The target is Transposase IS110-like N-terminal domain-containing protein.

Target sequence: MEILIERCCGLDVHKKSITACIITPKGKEIRSFETLTRRLVDLVDWIKSERCSHVAMESTGDYWKPIYNLLELEDVKPIVVNAQHIKAVPGEKRM

Starting antibody Fv, numbered sequentially along each chain: VH: EVQLVQSGAEVKKPGASVKVSCKASGYTFTFPYTYWVRQAPGQGLEWIGEIDTQFKKTNFNEKFKSRATLTVDTSTSTAYLELSSLRSEDTAVYYCARILLTYYWGQGTLVTVSS VL: DIQMTQSPSSLSASVGDRVTITCKASQNIDGSLAWFQQKPGKAPKGLIRSAKTLLSGVPSRFSGSGSGTDFTLTISSLQPEDFATYYCQQYETDEHTFGQGTKVEIK

A model of the two together, with the target as the first chain:
Amino acid sequence: MEILIERCCGLDVHKKSITACIITPKGKEIRSFETLTRRLVDLVDWIKSERCSHVAMESTGDYWKPIYNLLELEDVKPIVVNAQHIKAVPGEKRM
Amino acid sequence: EVQLVQSGAEVKKPGASVKVSCKASGYTFTFPYTYWVRQAPGQGLEWIGEIDTQFKKTNFNEKFKSRATLTVDTSTSTAYLELSSLRSEDTAVYYCARILLTYYWGQGTLVTVSS
Amino acid sequence: DIQMTQSPSSLSASVGDRVTITCKASQNIDGSLAWFQQKPGKAPKGLIRSAKTLLSGVPSRFSGSGSGTDFTLTISSLQPEDFATYYCQQYETDEHTFGQGTKVEIK
Repeated sequence: MEILIERCCGLDVHKKSITACIITPKGKEIRSFETLTRRLVDLVDWIKSERCSHVAMESTGDYWKPIYNLLELEDVKPIVVNAQHIKAVPGEKRM
Repeated sequence: EVQLVQSGAEVKKPGASVKVSCKASGYTFTFPYTYWVRQAPGQGLEWIGEIDTQFKKTNFNEKFKSRATLTVDTSTSTAYLELSSLRSEDTAVYYCARILLTYYWGQGTLVTVSS
Repeated sequence: DIQMTQSPSSLSASVGDRVTITCKASQNIDGSLAWFQQKPGKAPKGLIRSAKTLLSGVPSRFSGSGSGTDFTLTISSLQPEDFATYYCQQYETDEHTFGQGTKVEIK
């Protein structure tokens, strides 16, 4: 049985930090970023360097807007979801 | 294209203050991050400070912290550096940079402090 | 604060040469390092952020490497427009610091 593994990113956005999880065929990596513009530029660079095809983010309030705007400027189209709807990429399911 | 225009050269006496402006043109969104550096004649670059308007945070080189104020007027897309209690060693070209994903720099403002 | 030391302070090179400039931090800055180019009478220009990430519009002959305390800017084939002064800058801490600069001159 073959499992299609995609390159995807999930963002858990809070007032002072963003926790990012990137899942690729090589595995799963988690990093945290302060909510400062210079640190969010590093997050966008990481997402692009991993060539993520899907980015989903969960946020309370409007804390998602700064990272969303940076991603759009780099032609990465994220999806904003509530906590119940942020999904891990199917490829990280147990085989 | 984004253009950053800084205010003109200034001549000041010791003890005075100077306020340098940095205006963006042709731009529909606020630069979230403004960086200030200076360069004394024949010297290297010296970081003064930064302001992150998205997250309302200002950081300074400790050398300038007591004398420098950074502000941004988003309605006019203009950033300001104010430096007080000027001394002759503050004579320099002052540069702004506005940062989104790359650096956009102003042309520099010469501030001369002499008695 | 963190001291940034560049080597060499100046060098002479010819068009087409491979040029390497180093920058050393007094303590670990992970990858929080930028490189800038400055020509006389002009504002600095950003080249690289995050030690290795080439900024938009910067020619691919420029590259950055390193992490921790030791960093390198490389110009693979020097062009006439690359004669300038180059600065590294750390932004790991709240107080950012520039290196003293490296002047690249025509041989």

All structures and binding effects described here are computed predictions, not measurements.

## Heavy-chain D52E

Heavy-chain Asp52 hydrogen-bonds to the side chain and backbone of target Thr37. Is D52E an upgrade?

Result: No, a predicted downgrade, with no reliable pose. The charge is unchanged, so the extra length probably spoils the hydrogen-bond geometry.

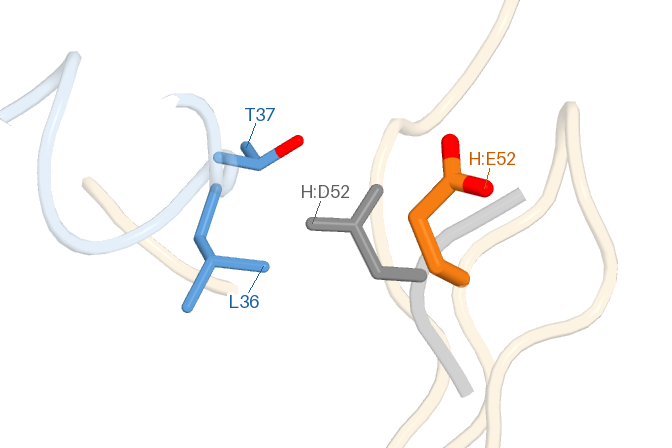
Heavy-chain D52E overlaid on the parent's pose, old side chain gray and new orange, with target Leu36 and Thr37 blue. Only one of the repeated predictions is pictured each time, with dashes for its possible hydrogen bonds; only those that persist from model to model count as bonds in the text.

## Heavy-chain Q54Y+F55I

Heavy-chain Gln54 hydrogen-bonds to target Thr37 and touches Pro66; heavy-chain Phe55 rests against target Thr35, Leu36, Leu40 and Pro66. How does Q54Y+F55I stack up against the parent?

Result: Far behind in predicted binding. No dependable pose emerges; a lost hydrogen bond or an ill-fitting branched isoleucine could be responsible.

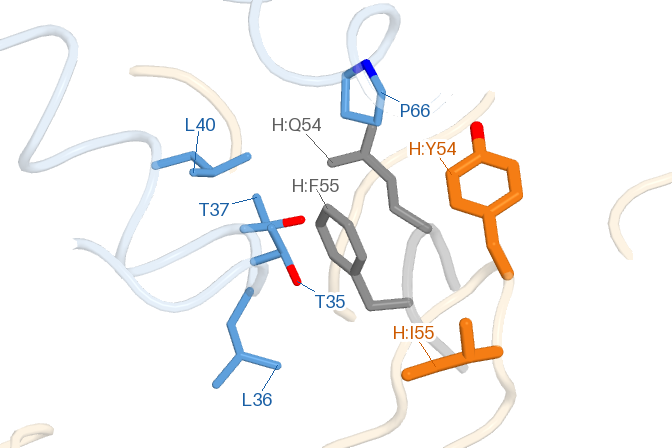
Heavy-chain Q54Y+F55I overlaid on the parent's pose, near target Thr37, Leu40 and Pro66.

## Light-chain R49E

Light-chain Arg49, a framework residue, touches target Val41 and forms a salt bridge with Asp45. Is R49E a good or bad idea for binding?

Result: A bad idea; predicted binding drops sharply. The pose is uncertain, but glutamate likely turns attraction to target Asp45 into repulsion.

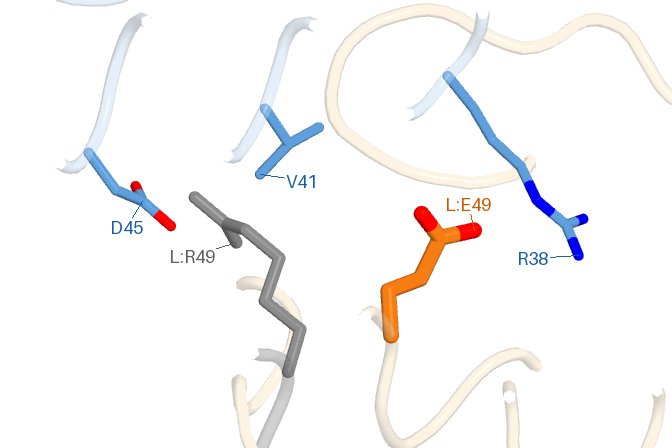
Light-chain R49E with target Arg38, Val41 and Asp45.

## Heavy-chain F55I + light-chain R49K

Heavy-chain Phe55 covers the patch around target Leu40, while light-chain Arg49 pairs with target Asp45. Does F55I+R49K make the binder stickier?

Result: No, it is predicted to be far less sticky, with no convincing pose. Hydrophobicity and charge are preserved, suggesting that shape matters at one or both sites.

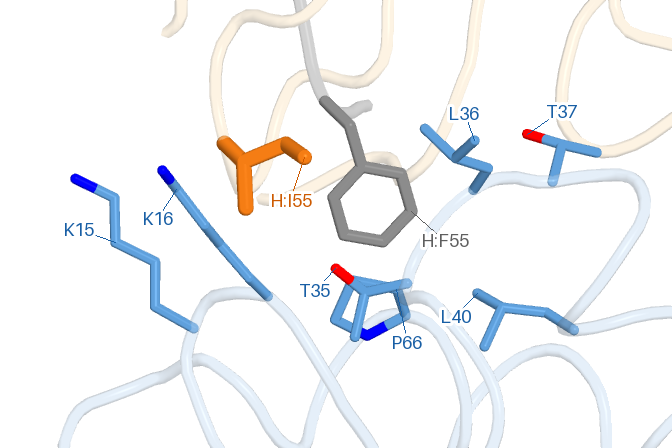
Heavy-chain F55I with target Leu36, Leu40 and Pro66.

## Heavy-chain Y33F+D52A

Heavy-chain Tyr33 lies against target Thr37 and Arg38, and heavy-chain Asp52 hydrogen-bonds to that threonine. Would ordering Y33F+D52A give you a better binder?

Result: No, a much worse one is expected, and its placement is unresolved. Losing the aspartate's hydrogen bonds is a plausible cause, though the tyrosine hydroxyl disappears too.

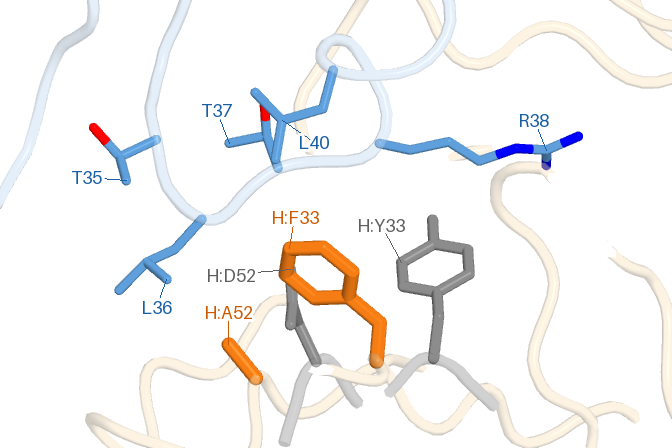
Heavy-chain Y33F+D52A with target Thr37 and Arg38.

## Heavy-chain L101F + light-chain E92F

Heavy-chain Leu101 contacts target Val41, Leu70 and Glu74; light-chain Glu92 makes a backbone hydrogen bond to target Arg39. Does L101F+E92F reduce binding?

Result: No, it greatly increases predicted binding, and this variant becomes the parent. Heavy-chain Phe101 keeps those contacts and adds target Val44 and Leu73, the latter lost by heavy-chain Leu100. Light-chain Phe92 retains the backbone bond. The ring at 101 may fill the hydrophobic surface between the target's helices better, but either mutation could drive the gain.

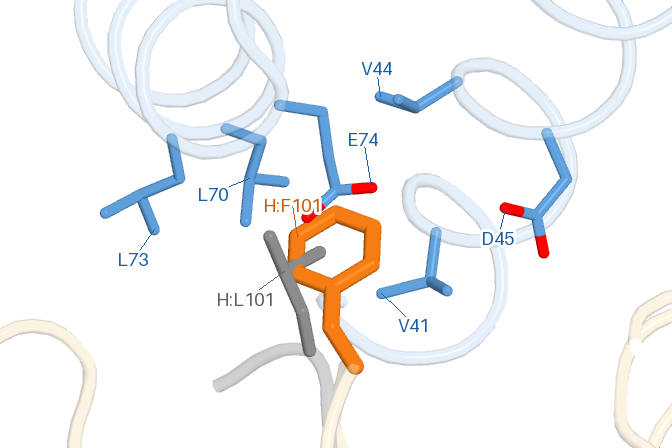
Heavy-chain L101F with target Val41, Val44, Leu70 and Leu73.

## Heavy-chain F55L + light-chain S32L

Heavy-chain Phe55 now touches target Thr35, Leu36, Thr37, Leu40 and Pro66; light-chain Ser32 hydrogen-bonds to target Asp42. Is F55L+S32L an upgrade?

Result: Yes, a predicted upgrade, and both mutations carry forward. Heavy-chain Leu55 contacts target Leu36, Thr37 and Pro66, and light-chain Leu32 meets target Arg38. Elsewhere, heavy-chain Gln54 gains a hydrogen bond to target Asn69 and light-chain Asp30 a salt bridge to target Arg39, while some backbone hydrogen bonds vanish. These scattered changes leave the cause unclear.

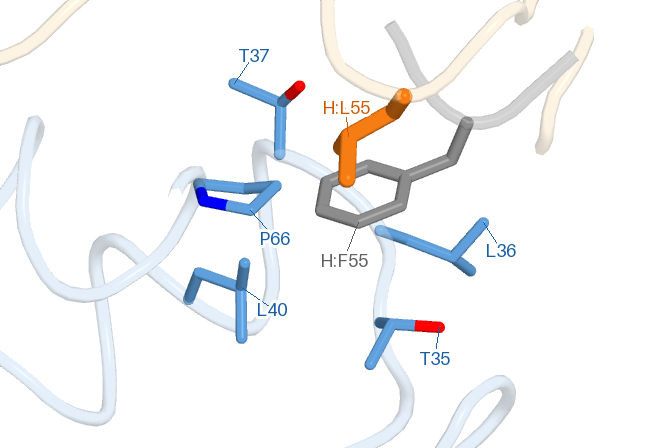
Heavy-chain F55L with target Leu36, Thr37 and Pro66.

## Heavy-chain D52F + light-chain S50D

Heavy-chain Asp52 hydrogen-bonds to target Thr37, and light-chain Ser50 grazes target Asp42 and Asp45. How does D52F+S50D compare with the parent?

Result: Far behind in the prediction, without a trustworthy pose. Phenylalanine's ring cannot replace the hydrogen bond, and the new aspartate probably faces like charges; either could hurt.

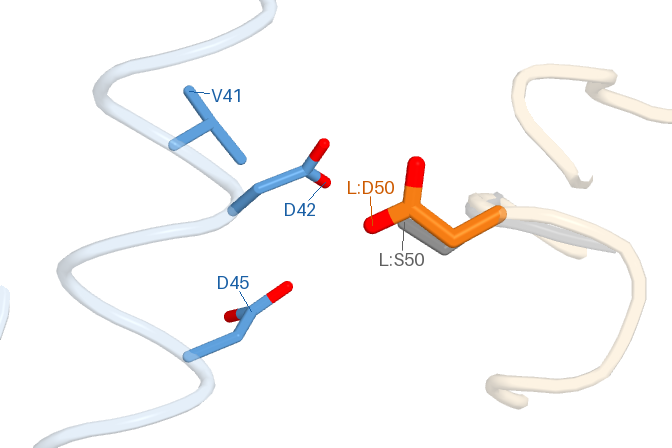
Light-chain S50D overlaid on the parent's pose, near target Asp42 and Asp45.

## Light-chain S50R

Light-chain Ser50 sits at the edge of target Asp42 and Asp45. Is S50R a good or bad idea?

Result: A bad idea; computed binding falls steeply. Light-chain Arg50 touches target Asp42 without a salt bridge, and the binder shifts. Heavy-chain Glu50 gains a bridge to target Arg38, but light-chain Asp30 loses its bridge to target Arg39, and some heavy-chain packing goes. The rearrangement may cost more than it returns.

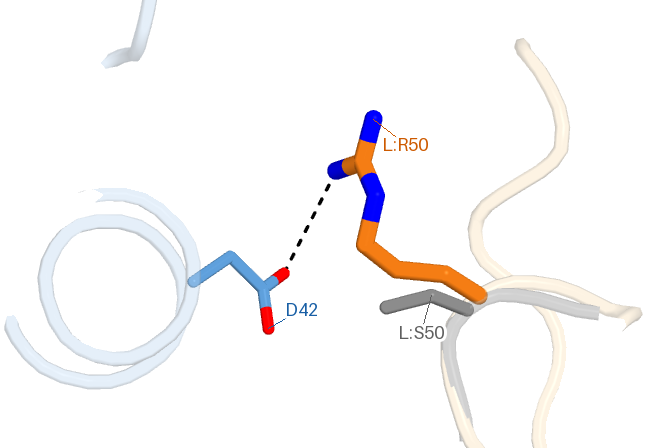
Light-chain S50R beside target Asp42, with the parent overlaid on the new pose.

## Heavy-chain F101Y

Heavy-chain Phe101 nestles against target Val41, Val44, Leu70 and Glu74. Does F101Y make the binder stickier?

Result: No, far less sticky by prediction, with no settled pose. Only a hydroxyl is added, so this largely nonpolar patch seems to penalize burying a polar group.

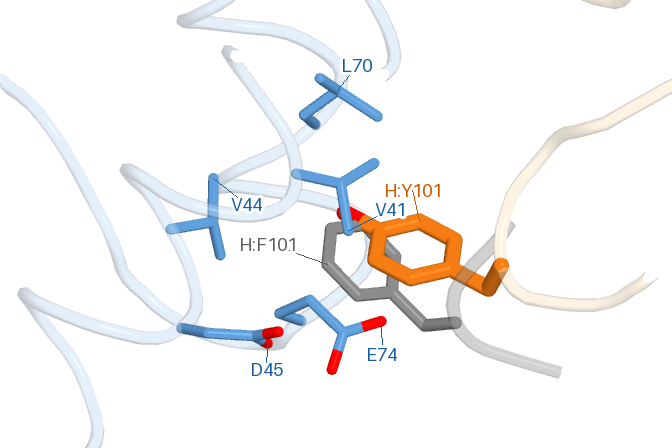
Heavy-chain F101Y with target Val41, Val44 and Leu70.

## Light-chain Y91D

Light-chain Tyr91 leans on target Arg38 and makes a backbone hydrogen bond to it. Would Y91D give you a better binder?

Result: No, a worse one is predicted. Light-chain Asp91 forms salt bridges with target Arg38 and Arg39, but light-chain Leu32 and Phe92 lose contacts with Arg38. The new charge pairs may not repay the lost ring and the cost of shedding water.

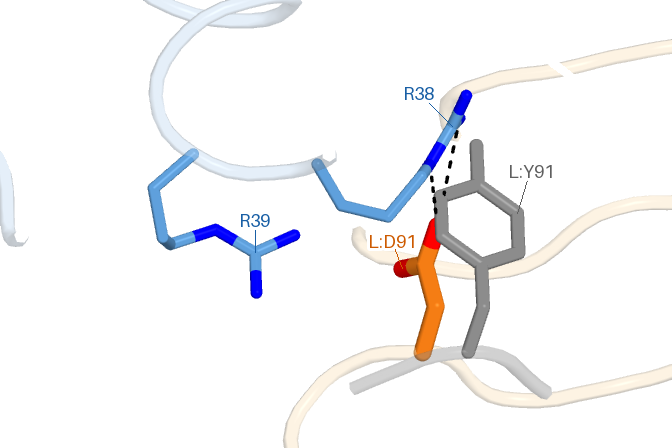
Light-chain Y91D with target Arg38 and Arg39.

## Heavy-chain L55M+F101Y

Heavy-chain Leu55 touches target Leu36, Thr37 and Pro66, while heavy-chain Phe101 covers the patch around target Leu70. Does L55M+F101Y reduce binding?

Result: Yes, modelled binding falls greatly. Met55 contacts target Thr35 and Pro66, and Tyr101 loses target Leu70. F101Y is damaging alone and may explain the drop, leaving methionine's effect unknown.

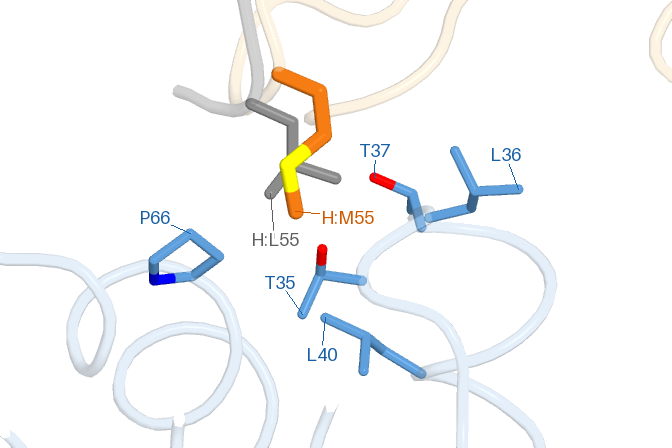
Heavy-chain L55M with target Thr35, Leu36 and Pro66.

## Heavy-chain L100V + light-chain S50R

Heavy-chain Leu100 contacts target Leu70, and light-chain Ser50 skims target Asp42 and Asp45. Is L100V+S50R an upgrade?

Result: No, more of a predicted sidegrade, so the parent stays. Heavy-chain Val100 makes only glancing contact. Light-chain Arg50 now forms a salt bridge with target Asp42, though close to the positive Arg39. Since S50R alone fares badly, the smaller valine may help the interface accommodate it.

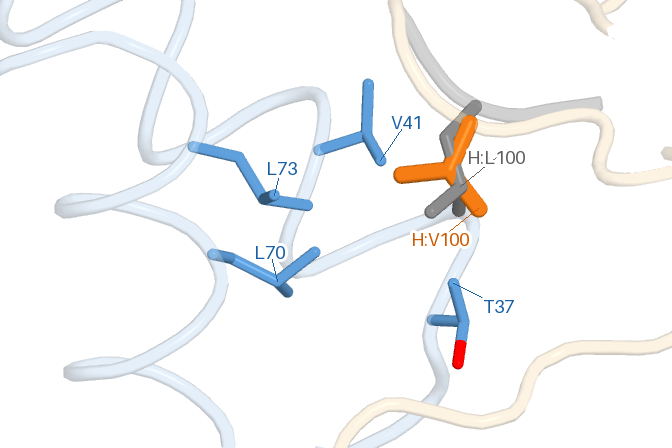
Heavy-chain L100V with target Thr37, Val41 and Leu70.

## Heavy-chain F101L + light-chain Y91F

Heavy-chain Phe101 lies on target Val41, Val44, Leu70 and Glu74, and light-chain Tyr91 against target Arg38. How does F101L+Y91F stack up against the parent?

Result: Far behind in computed binding, with an uncertain pose. Returning to leucine probably underfills the hydrophobic patch, although the missing tyrosine hydroxyl may also matter.

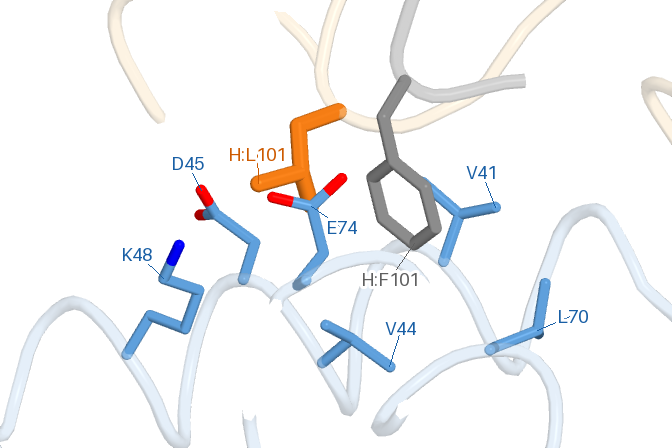
Heavy-chain F101L with target Val41, Val44 and Leu70.

## Heavy-chain F101W + light-chain F92R

Heavy-chain Phe101 occupies that same patch; light-chain Phe92 touches target Arg39 and makes a backbone hydrogen bond to Arg38. Is F101W+F92R a good or bad idea?

Result: A bad idea; predicted binding drops. In a shifted pose, heavy-chain Trp101 keeps the packing and hydrogen-bonds to target Asp45. Light-chain Arg92 pairs with target Glu34 but approaches Arg39. Charge repulsion or tryptophan's bulk could outweigh the new bonds.

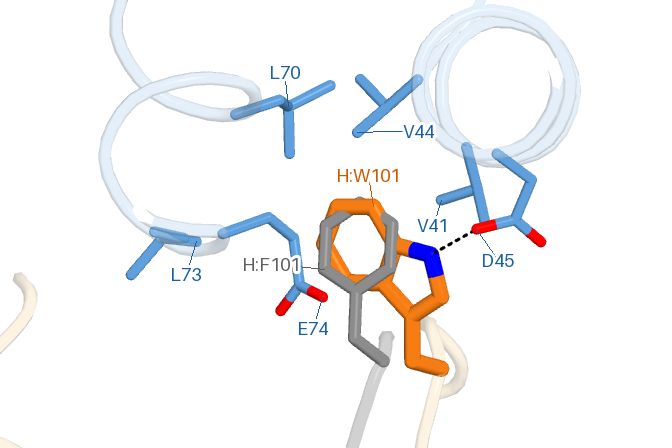
Heavy-chain F101W with target Val44, Asp45 and Leu70.

## Light-chain L32S

Light-chain Leu32 rests on target Arg38. Does L32S, restoring the starting residue, make the binder stickier?

Result: Yes, it is predicted to be stickier and becomes the parent. Light-chain Ser32 hydrogen-bonds to target Arg39 and Asp42. Target Arg38 gains a hydrogen bond with heavy-chain Tyr35 while losing those to the light-chain backbone. A small polar residue apparently suits these charged surroundings, which points to heavy-chain F55L as the helpful half of the earlier pair.

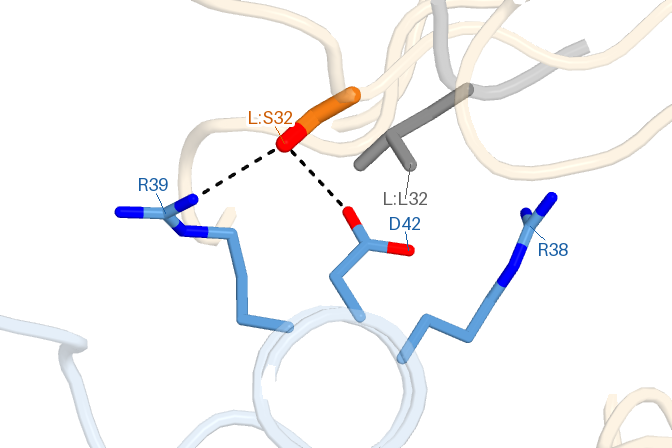
Light-chain L32S with target Arg38, Arg39 and Asp42.

## Heavy-chain F31Y+Y33R

Heavy-chain Phe31 contacts target Pro66, Asn69 and Leu70; heavy-chain Tyr33 contacts target Thr37 and Arg38. Would ordering F31Y+Y33R give you a better binder?

Result: No, a much worse one is expected. The pose shifts and Tyr31 has no lasting target contact. Arg33 hydrogen-bonds to target Thr37, but both it and heavy-chain Tyr35 lose target Arg38. Disrupted aromatic packing at either site is a likely cause.

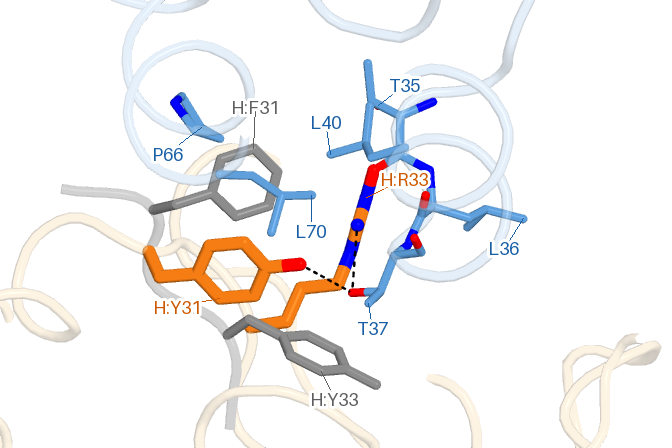
Heavy-chain F31Y+Y33R near target Thr37, Pro66 and Leu70, with the parent overlaid on the new pose.

## Heavy-chain L55Y + light-chain H96M

Heavy-chain Leu55 now touches target Thr35, Leu36, Thr37, Leu40 and Pro66, while light-chain His96 just brushes target Arg38. Does L55Y+H96M reduce binding?

Result: Yes, predicted binding falls sharply. Heavy-chain Tyr55 loses target Thr37. Target Arg38 gains salt bridges and contact with light-chain Met96, but parts from heavy-chain Tyr35 and Ile99. That exchange, or tyrosine's poorer fit, may explain the loss.

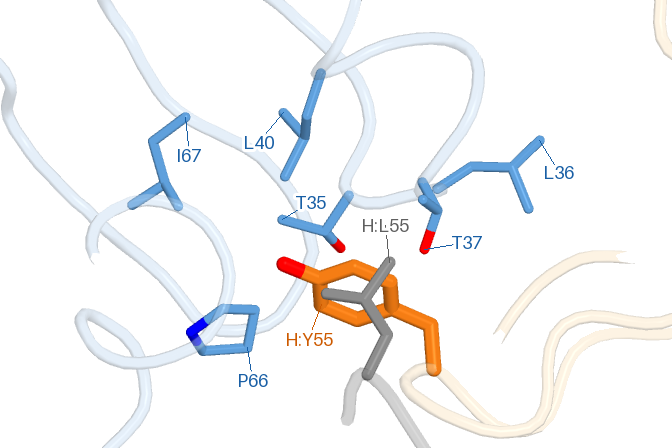
Heavy-chain L55Y with target Thr37, Leu40 and Pro66.

## What this target wants

The best design carries heavy-chain F55L+L101F and light-chain E92F. It has a confidently modelled interface and is predicted to bind far better than the start.

Final sequence: VH: EVQLVQSGAEVKKPGASVKVSCKASGYTFTFPYTYWVRQAPGQGLEWIGEIDTQLKKTNFNEKFKSRATLTVDTSTSTAYLELSSLRSEDTAVYYCARILFTYYWGQGTLVTVSS VL: DIQMTQSPSSLSASVGDRVTITCKASQNIDGSLAWFQQKPGKAPKGLIRSAKTLLSGVPSRFSGSGSGTDFTLTISSLQPEDFATYYCQQYFTDEHTFGQGTKVEIK

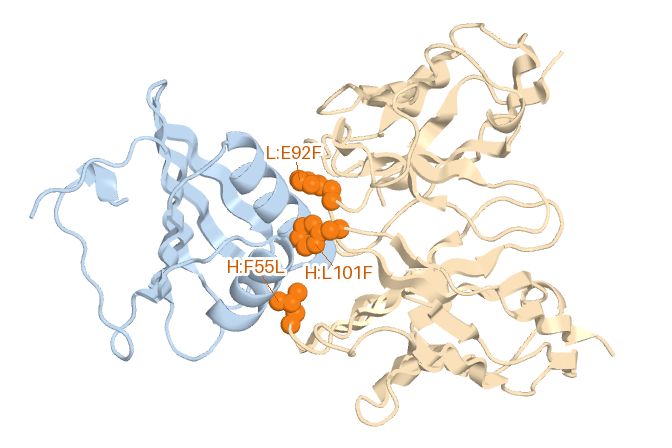
The final complex, target pale blue and binder pale orange, with side chains that differ from the start as orange spheres.

On the heavy chain, the predictions favor well-fitted nonpolar side chains: Phe101 against target Val41, Val44, Leu70 and Leu73, Leu55 against target Leu36, Leu40 and Pro66, and Phe31 beside target Pro66. They also favor the short Asp52 hydrogen-bonding to target Thr37.

Around the target's charged residues, they favor heavy-chain Tyr33 and Tyr35 and light-chain Tyr91 surrounding target Arg38, small polar light-chain Ser32 and Ser50 at target Asp42, and light-chain Arg49 opposite target Asp45. Light-chain Phe92 covers target Arg39, though its contribution is never isolated.

They disfavor a hydroxyl on heavy-chain Phe101, a longer side chain at heavy-chain 52, acidic residues facing target Asp45, and trading aromatic packing around target Arg38 for salt bridges.